Replacements in a nanobody against a DUF4258 domain-containing protein

The target was a DUF4258 domain-containing protein from Phycisphaerae, or possibly one domain of it.

Target sequence: MNTNATRAHSTIRRCIEAERFRLSEHFAKRMDDRGLFWADVLAAIDAPTRFEPDGFDAASRARWIVEGPCADGAPIGIVCAIGRDDAGELTVFVTLYWER

Starting nanobody, numbered sequentially along the chain: QVQLQESGGGLEQAGDSLRLSCAASGLNLRNNIIGWFRQAPGKEREFVAYIWVIISKTYYTNSVKGRFTISRDNAKNTVYLQMNSLKPEDTAVYYCARLGYRYGYGSADGYDYWGQGTQVTVSS

Co-folded model of the target and the binder:
Amino acid sequence: MNTNATRAHSTIRRCIEAERFRLSEHFAKRMDDRGLFWADVLAAIDAPTRFEPDGFDAASRARWIVEGPCADGAPIGIVCAIGRDDAGELTVFVTLYWER
Amino acid sequence: QVQLQESGGGLEQAGDSLRLSCAASGLNLRNNIIGWFRQAPGKEREFVAYIWVIISKTYYTNSVKGRFTISRDNAKNTVYLQMNSLKPEDTAVYYCARLGYRYGYGSADGYDYWGQGTQVTVSS
């Protein structure tokens, strides 16, 4: 990963550790539909096979694609956005998908 | 530090209603699946119900369906268990817990943070 990706990855992991994240309703529904748990999301984030910028959303939050193996090894993709609120940095989990 | 605290337990008569609260600090309940469990004297802790807070998905064990309802107040970071039509067999210590790792939603082994419990006693 390049320097910007390494910084973003560290930010996402710090947000998770500090409980400074928010799941969209869509993200949670996609987890439920696929039988995925939070542990699967964490596994992919901890050992990504792909970590790339995905532009900005309408609120000017930087979006990132994270692909990696879930807890049982099957590949998943995660779209998240790094933003801020009154308490500082916040990660929003936007959607997920099976990597082909 | 993550803490869960149950409150609202007490002594009730059969047919009465009671509402339990599960308040959290150190985690945002809306990001989480919260389970209610209960333990009667001499028995193992048994599953009662869960809520996946953000999508409002709920599930209730058969013995409480139609009598118990989970709700939440996101502003207070609190989940509630409304218990109606109480029966003596509902007598137990009630616990709330956060699902941590991958297990079935009704298995206590999957929950990593637990409250201290609140006693509910239902007399006939």

All structures and binding effects described here came from computation rather than measurement.

Mutant 1. Swapped into the starting design, Gly104→Ser did not appreciably alter predicted binding. Neither glycine nor serine at this CDR3 position kept a lasting contact with the target, so the added hydroxyl apparently had nothing to engage. The starting design remained the parent, the best design so far and the basis for the next mutant.

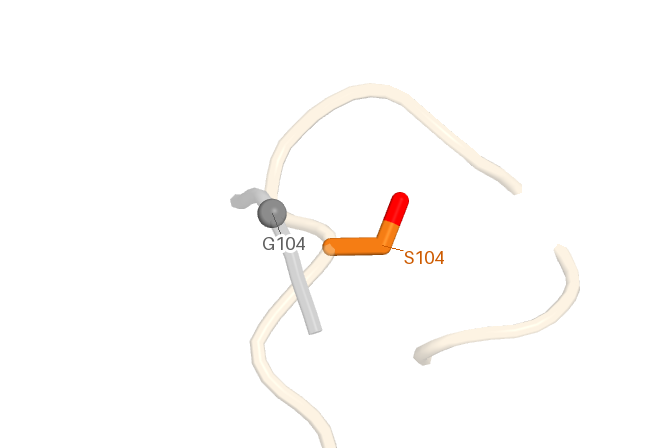
Gly104→Ser, with no target residue near enough to draw; close-ups show the old side chain in gray, the new one in orange and target residues in blue. The close-ups each come from a single predicted structure, whose polar contacts are dashed; the text goes by what most predictions agree on, which may be fewer bonds.

Mutant 2. Tyr101→Met + Tyr103→Arg made predicted binding stronger. In CDR3, Tyr101 had rested against target Ala39, whereas the flexible methionine reached both Ala39 and Leu42. Tyr103 had only grazed target Phe37, while arginine lay against that ring and formed a salt bridge with target Asp40. Either the wider nonpolar contact or the new charge pair could have supplied the gain. Both replacements were carried forward.

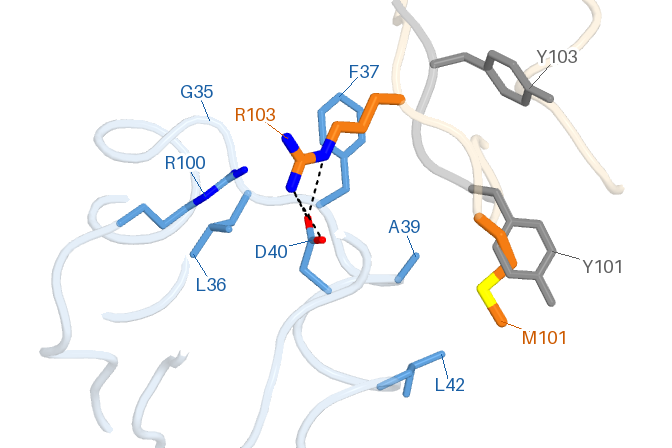
Tyr101→Met + Tyr103→Arg, with target residues including Phe37, Ala39, Asp40 and Leu42.

Mutant 3. Binding after Tyr105→Lys was predicted to be about the same. Both side chains at this CDR3 position leaned on target Phe37, suggesting that the hydrocarbon stem of lysine could stand in for an aromatic ring here. The parent kept Tyr105.

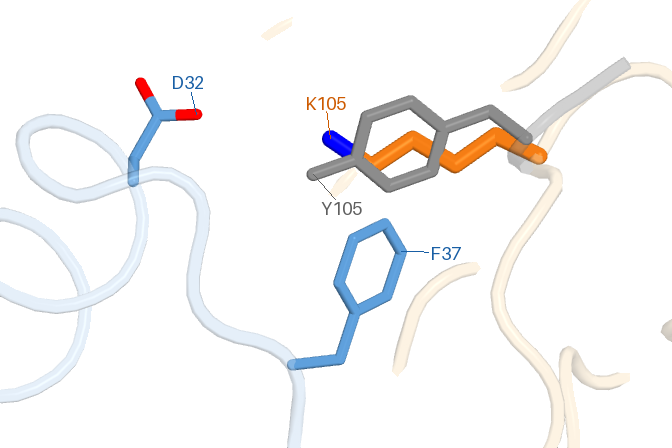
Tyr105→Lys beside target Asp32 and Phe37.

Mutant 4. Introduced into the parent, Lys57→Leu severely impaired predicted binding. Lys57 in CDR2 had lain against target Asp32 and formed a salt bridge with it. The mutant could not be placed reliably on the target, so its contacts were unknown, but an uncharged leucine could not have preserved that bridge. Lys57 stayed.

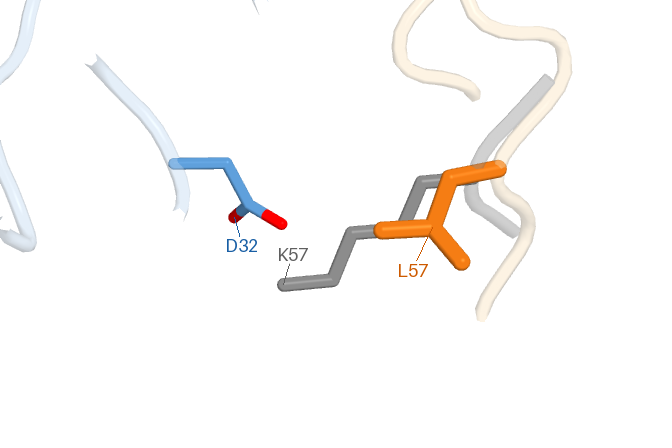
Lys57→Leu overlaid on the parent's pose, near target Asp32.

Mutant 5. Trp52→Phe + Ile55→Leu made computed binding much stronger. Both CDR2 residues faced a target helix. The smaller ring at 52 kept target Ala28 and Asp32 but gave up Met31, while Leu55 added target Lys29 to the Ala28 and Asp32 contacts that isoleucine had made in the parent. Elsewhere, binder Asn31 settled against target Leu23 and binder Arg102 against target Asp40, and binder Arg103 left target Phe37. A better fit along the helix may have adjusted the wider interface. This mutant became the parent.

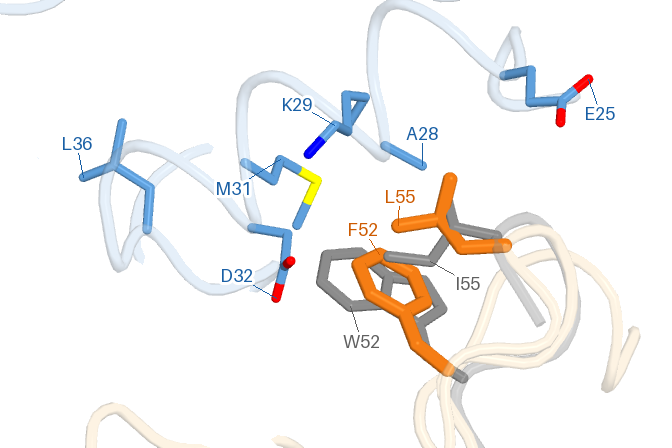
Trp52→Phe + Ile55→Leu, with target residues including Ala28, Lys29, Met31 and Asp32.

Mutant 6. Binding after Arg30→Gly + Asn31→Tyr was predicted to be far weaker, and no dependable bound arrangement emerged. In the parent's CDR1, Arg30 had hydrogen-bonded to the backbone of target Leu23, despite lying near the like charge of target Arg22. Asn31 had nestled against target Phe21 and Leu23 and hydrogen-bonded to the backbone of both. Such bonds need precise spacing, which a bulky tyrosine or a flexible glycine could have disturbed. Neither replacement was kept.

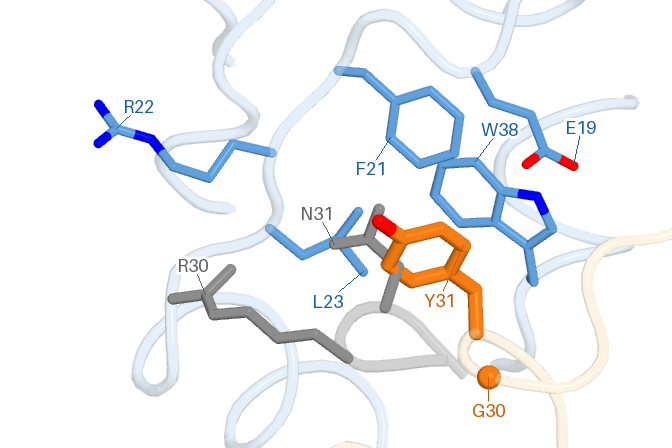
Arg30→Gly + Asn31→Tyr, with target Glu19, Phe21, Arg22, Leu23 and Trp38.

Mutant 7. Swapped into the parent, Arg30→Tyr + Asn31→Leu sharply impaired modelled binding and left the nanobody's placement uncertain. Leucine is close to asparagine in size, but its side chain cannot hydrogen-bond to the target backbone. Loss of the Asn31 amide was a plausible cause here and in mutant 6, although Arg30 changed both times as well. The parent was retained.

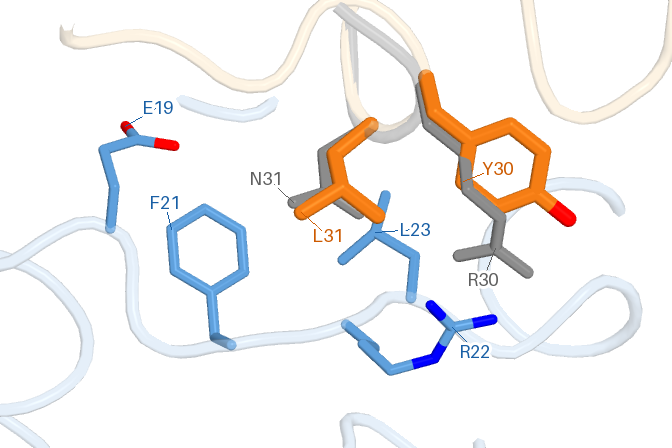
Arg30→Tyr + Asn31→Leu overlaid on the parent's pose, with target Glu19, Phe21, Arg22 and Leu23.

Mutant 8. Lys57→Arg made predicted binding far weaker, with no trustworthy complex to inspect. Arginine preserved the positive charge that had paired with target Asp32, so charge alone seemed insufficient. Its longer side chain and broad, flat tip may have fitted poorly where lysine's compact amine had sat. The replacement was dropped.

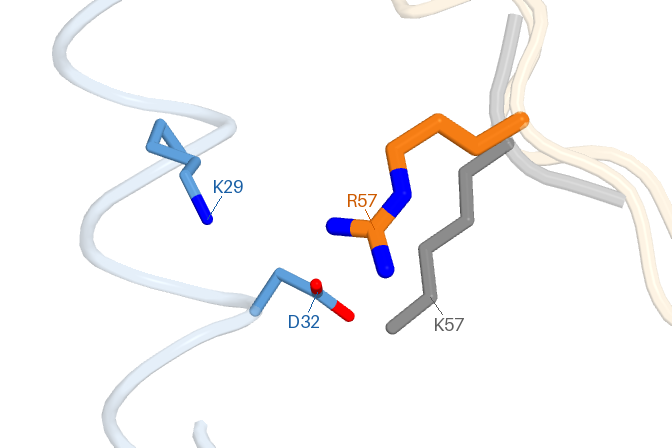
Lys57→Arg overlaid on the parent's pose, near target Lys29 and Asp32.

Mutant 9. Binding after Asn28→Gly + Leu55→Met was computed to be much weaker. Asn28 in CDR1 had made a backbone hydrogen bond with target Glu19, and Leu55 had covered target Ala28, Lys29 and Asp32. Glycine might have loosened CDR1, or unbranched methionine might have matched the helix less well. The mutant's own contacts were uncertain, the two effects could not be separated, and the parent stood.

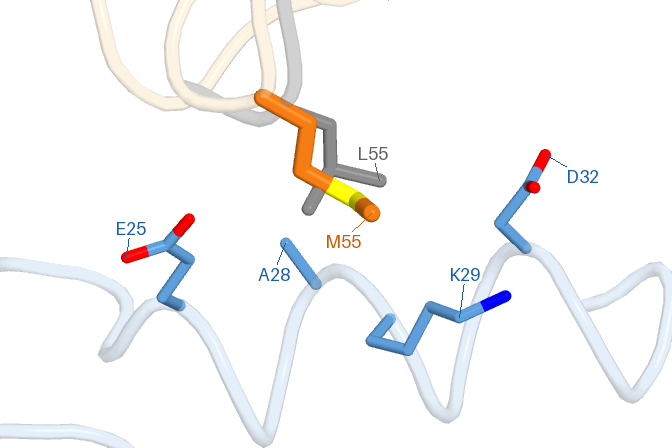
Leu55→Met overlaid on the parent's pose, with target Glu25, Ala28, Lys29 and Asp32.

Mutant 10. Placed in the parent, Lys57→Tyr greatly impaired predicted binding and gave no reliable bound structure. Tyrosine can donate a hydrogen bond but offers target Asp32 no positive charge. Taken with leucine and arginine, this suggested that the site depended on both the charge and the shape of lysine, which was kept.

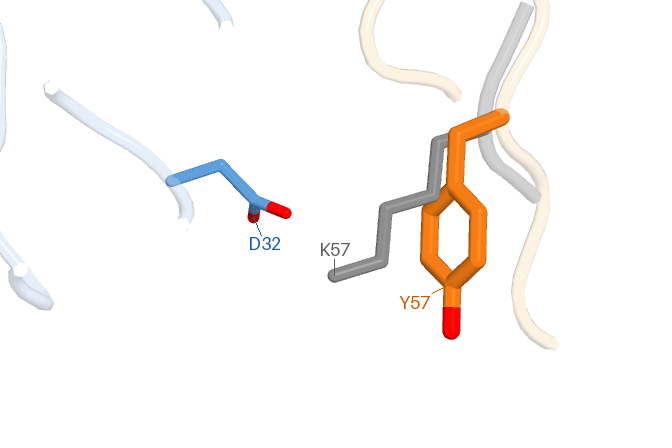
Lys57→Tyr overlaid on the parent's pose, beside target Asp32.

Mutant 11. Asn28→Ser + Gly100→Arg made modelled binding far weaker, and the mutant's position on the target was unresolved. Serine might have unsettled the backbone hydrogen bond between binder position 28 and target Glu19. Gly100 in CDR3 had merely brushed target Ala39, but may have lacked room for a long, charged side chain. Either could have been responsible, and both were discarded.

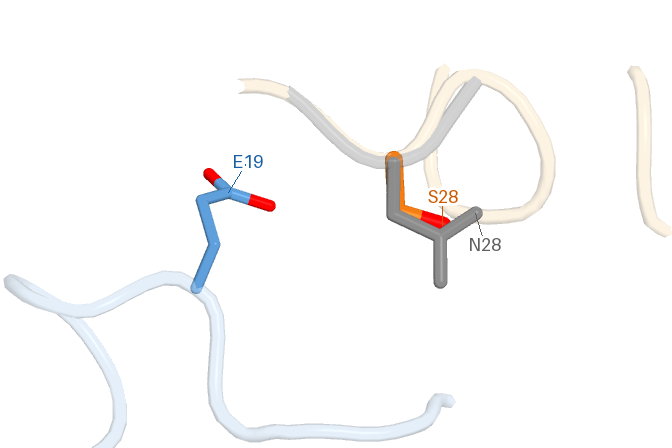
Asn28→Ser overlaid on the parent's pose, near target Glu19.

Mutant 12. Binding after Asn32→Tyr was predicted to be stronger. This CDR1 asparagine had made no persistent target contact. Tyrosine hydrogen-bonded to target Glu19 and lay against Glu19, Phe21 and Trp38, and binder Arg30 no longer sat close to target Arg22 in this model. A large ring with a polar tip probably suited a patch combining aromatic and acidic residues. Tyr32 was carried forward.

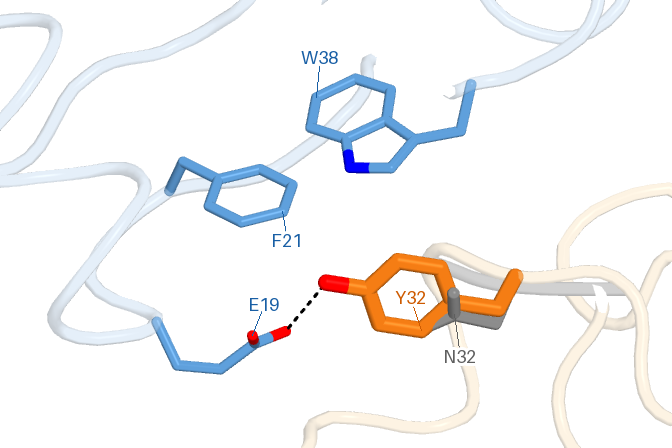
Asn32→Tyr, with target Glu19, Phe21 and Trp38.

Mutant 13. Swapped into the parent, Arg102→Gly boosted predicted binding. This CDR3 arginine had touched target Phe37, Asp40 and Asp72, forming salt bridges with both aspartates, whereas glycine only skimmed Phe37. However, neighboring Arg103 regained a bridge to target Asp40 and added contact with target Ala71. Binder Met101 also recovered a lapsed contact with target Ala39, while binder Phe52 lost target Asp32. The two arginines may have competed for one acidic patch that Arg103 served better alone. Gly102 joined the parent.

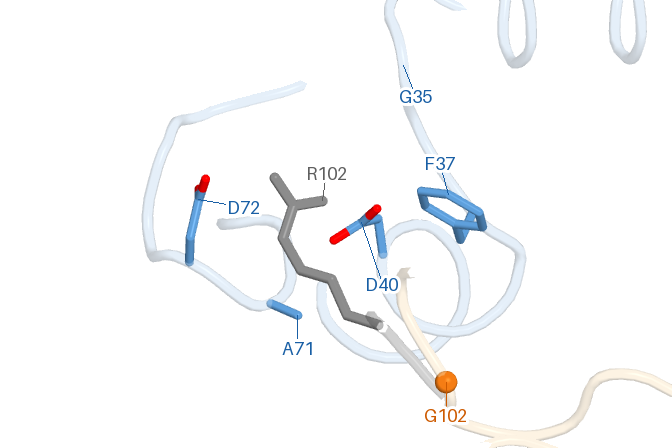
Arg102→Gly, with target Gly35, Phe37, Asp40, Ala71 and Asp72.

Mutant 14. Arg103→Tyr + Tyr105→Met made predicted binding much weaker, leaving no credible pose. In the parent, Arg103 had bridged target Asp40 and Asp72 while lying against Phe37 and Ala71, and Tyr105 had also rested on target Phe37. With Arg102 already gone, losing the remaining charge at this acidic patch was the likelier cause, though Met105 may have contributed. Neither replacement was adopted.

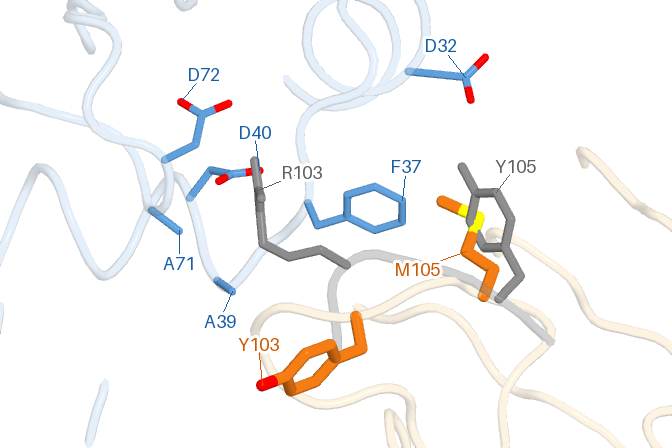
Arg103→Tyr + Tyr105→Met overlaid on the parent's pose, with target residues including Phe37, Asp40, Ala71 and Asp72.

Mutant 15. Binding after Leu55→Ile was computed to be about the same. The restored isoleucine touched target Ala28, Lys29 and Asp32 just as leucine had, although binder Arg30 lost its hydrogen bond to the target Leu23 backbone. Either branched side chain seemed adequate, hinting that Phe52 had supplied much of the gain in mutant 5, though the parent had changed since. Leu55 remained.

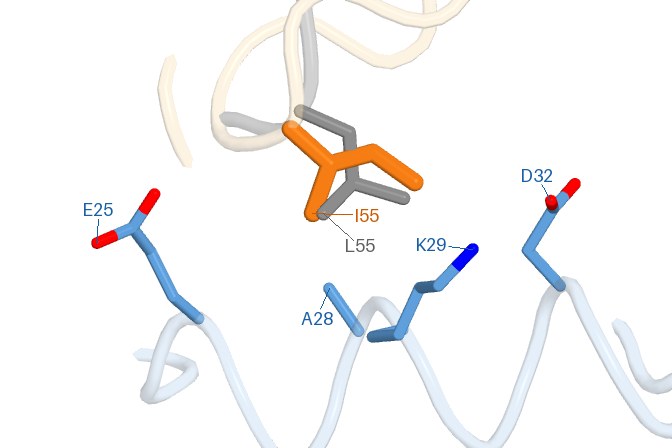
Leu55→Ile, with target Glu25, Ala28, Lys29 and Asp32.

Mutant 16. Introduced into the parent, Arg103→Pro severely impaired modelled binding, and the complex could not be predicted with confidence. Proline has no charge to pair with target Asp40 and Asp72, and its ring restricts the backbone. The result agreed with mutant 14 on the value of those salt bridges, although distortion of CDR3 was also possible. Arg103 was retained.

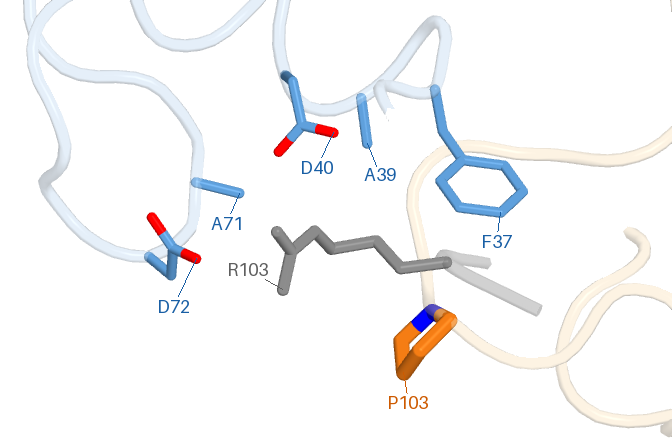
Arg103→Pro overlaid on the parent's pose, with target Phe37, Ala39, Asp40, Ala71 and Asp72.

Mutant 17. Leu27→Asn + Met101→Ile made little difference to predicted binding. In CDR1, asparagine sat against target Glu19 as leucine had, and binder Val2 also came into contact with that glutamate. In CDR3, the shorter isoleucine scarcely reached target Ala39, on which methionine had rested. Both positions may have been tolerant, or small effects may have cancelled. The parent was unchanged.

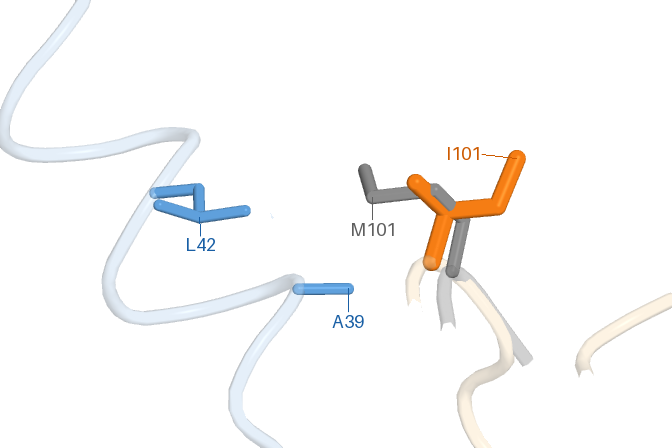
Met101→Ile beside target Ala39 and Leu42.

Mutant 18. Binding after Ile54→Met + Tyr105→Lys was predicted to be weaker. In CDR2, methionine kept target Leu23 and Glu25 but traded Ser24 for Ala28. Lys105 stayed on target Phe37 and added a salt bridge to target Asp32, which binder Phe52 also touched again. Against these gains, binder Arg30 lost its hydrogen bond to the target Leu23 backbone, and binder Arg103 no longer fitted closely against target Ala71 and Asp72. Lys105 had been neutral in mutant 3, casting suspicion on Met54, but its new bridge could also have tugged CDR3 aside. Neither was kept.

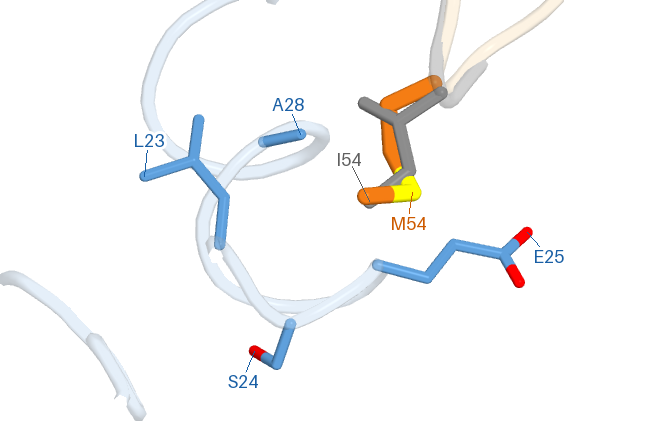
Ile54→Met, with target Leu23, Ser24, Glu25 and Ala28.

The best design overall was mutant 13, carrying Asn32→Tyr + Trp52→Phe + Ile55→Leu + Tyr101→Met + Arg102→Gly + Tyr103→Arg. It was predicted to bind far more strongly than the starting nanobody, through a confidently modelled interface.

Final sequence: QVQLQESGGGLEQAGDSLRLSCAASGLNLRNYIIGWFRQAPGKEREFVAYIFVILSKTYYTNSVKGRFTISRDNAKNTVYLQMNSLKPEDTAVYYCARLGMGRGYGSADGYDYWGQGTQVTVSS

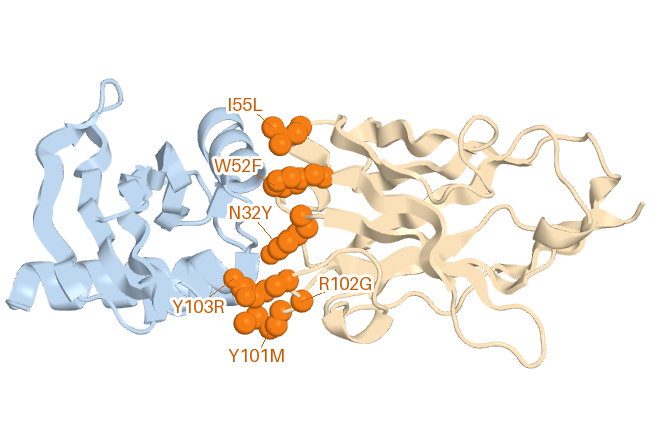
The whole final complex, with the target in pale blue, the binder in pale orange and side chains that differ from the start as orange spheres.

The predictions favored a binder that engaged three areas of this target. In CDR1, they favored a hydrogen-bonding aromatic, Tyr32, against target Glu19, Phe21 and Trp38, with Arg30 and the small polar Asn31 bonding to the target backbone. In CDR2, they favored moderately sized nonpolar side chains along the target helix, namely Phe52, Ile54 and leucine or isoleucine at 55, together with lysine specifically at 57 opposite target Asp32. In CDR3, they favored a single arginine at 103 for target Asp40 and Asp72, with glycine beside it at 102. Binder Leu99 and Tyr105 covered target Phe37, and binder Arg98 paired with target Glu19, although positions 98 and 99 were never varied.

Binder positions 27, 101, 104 and, in an earlier parent, 105 appeared to allow some variation. The predictions disfavored replacing Lys57, even with arginine, removing the charge at 103, or changing Arg30 and Asn31 together. They also suggested caution with Asn28 and Ile54, although these were only ever replaced alongside another residue.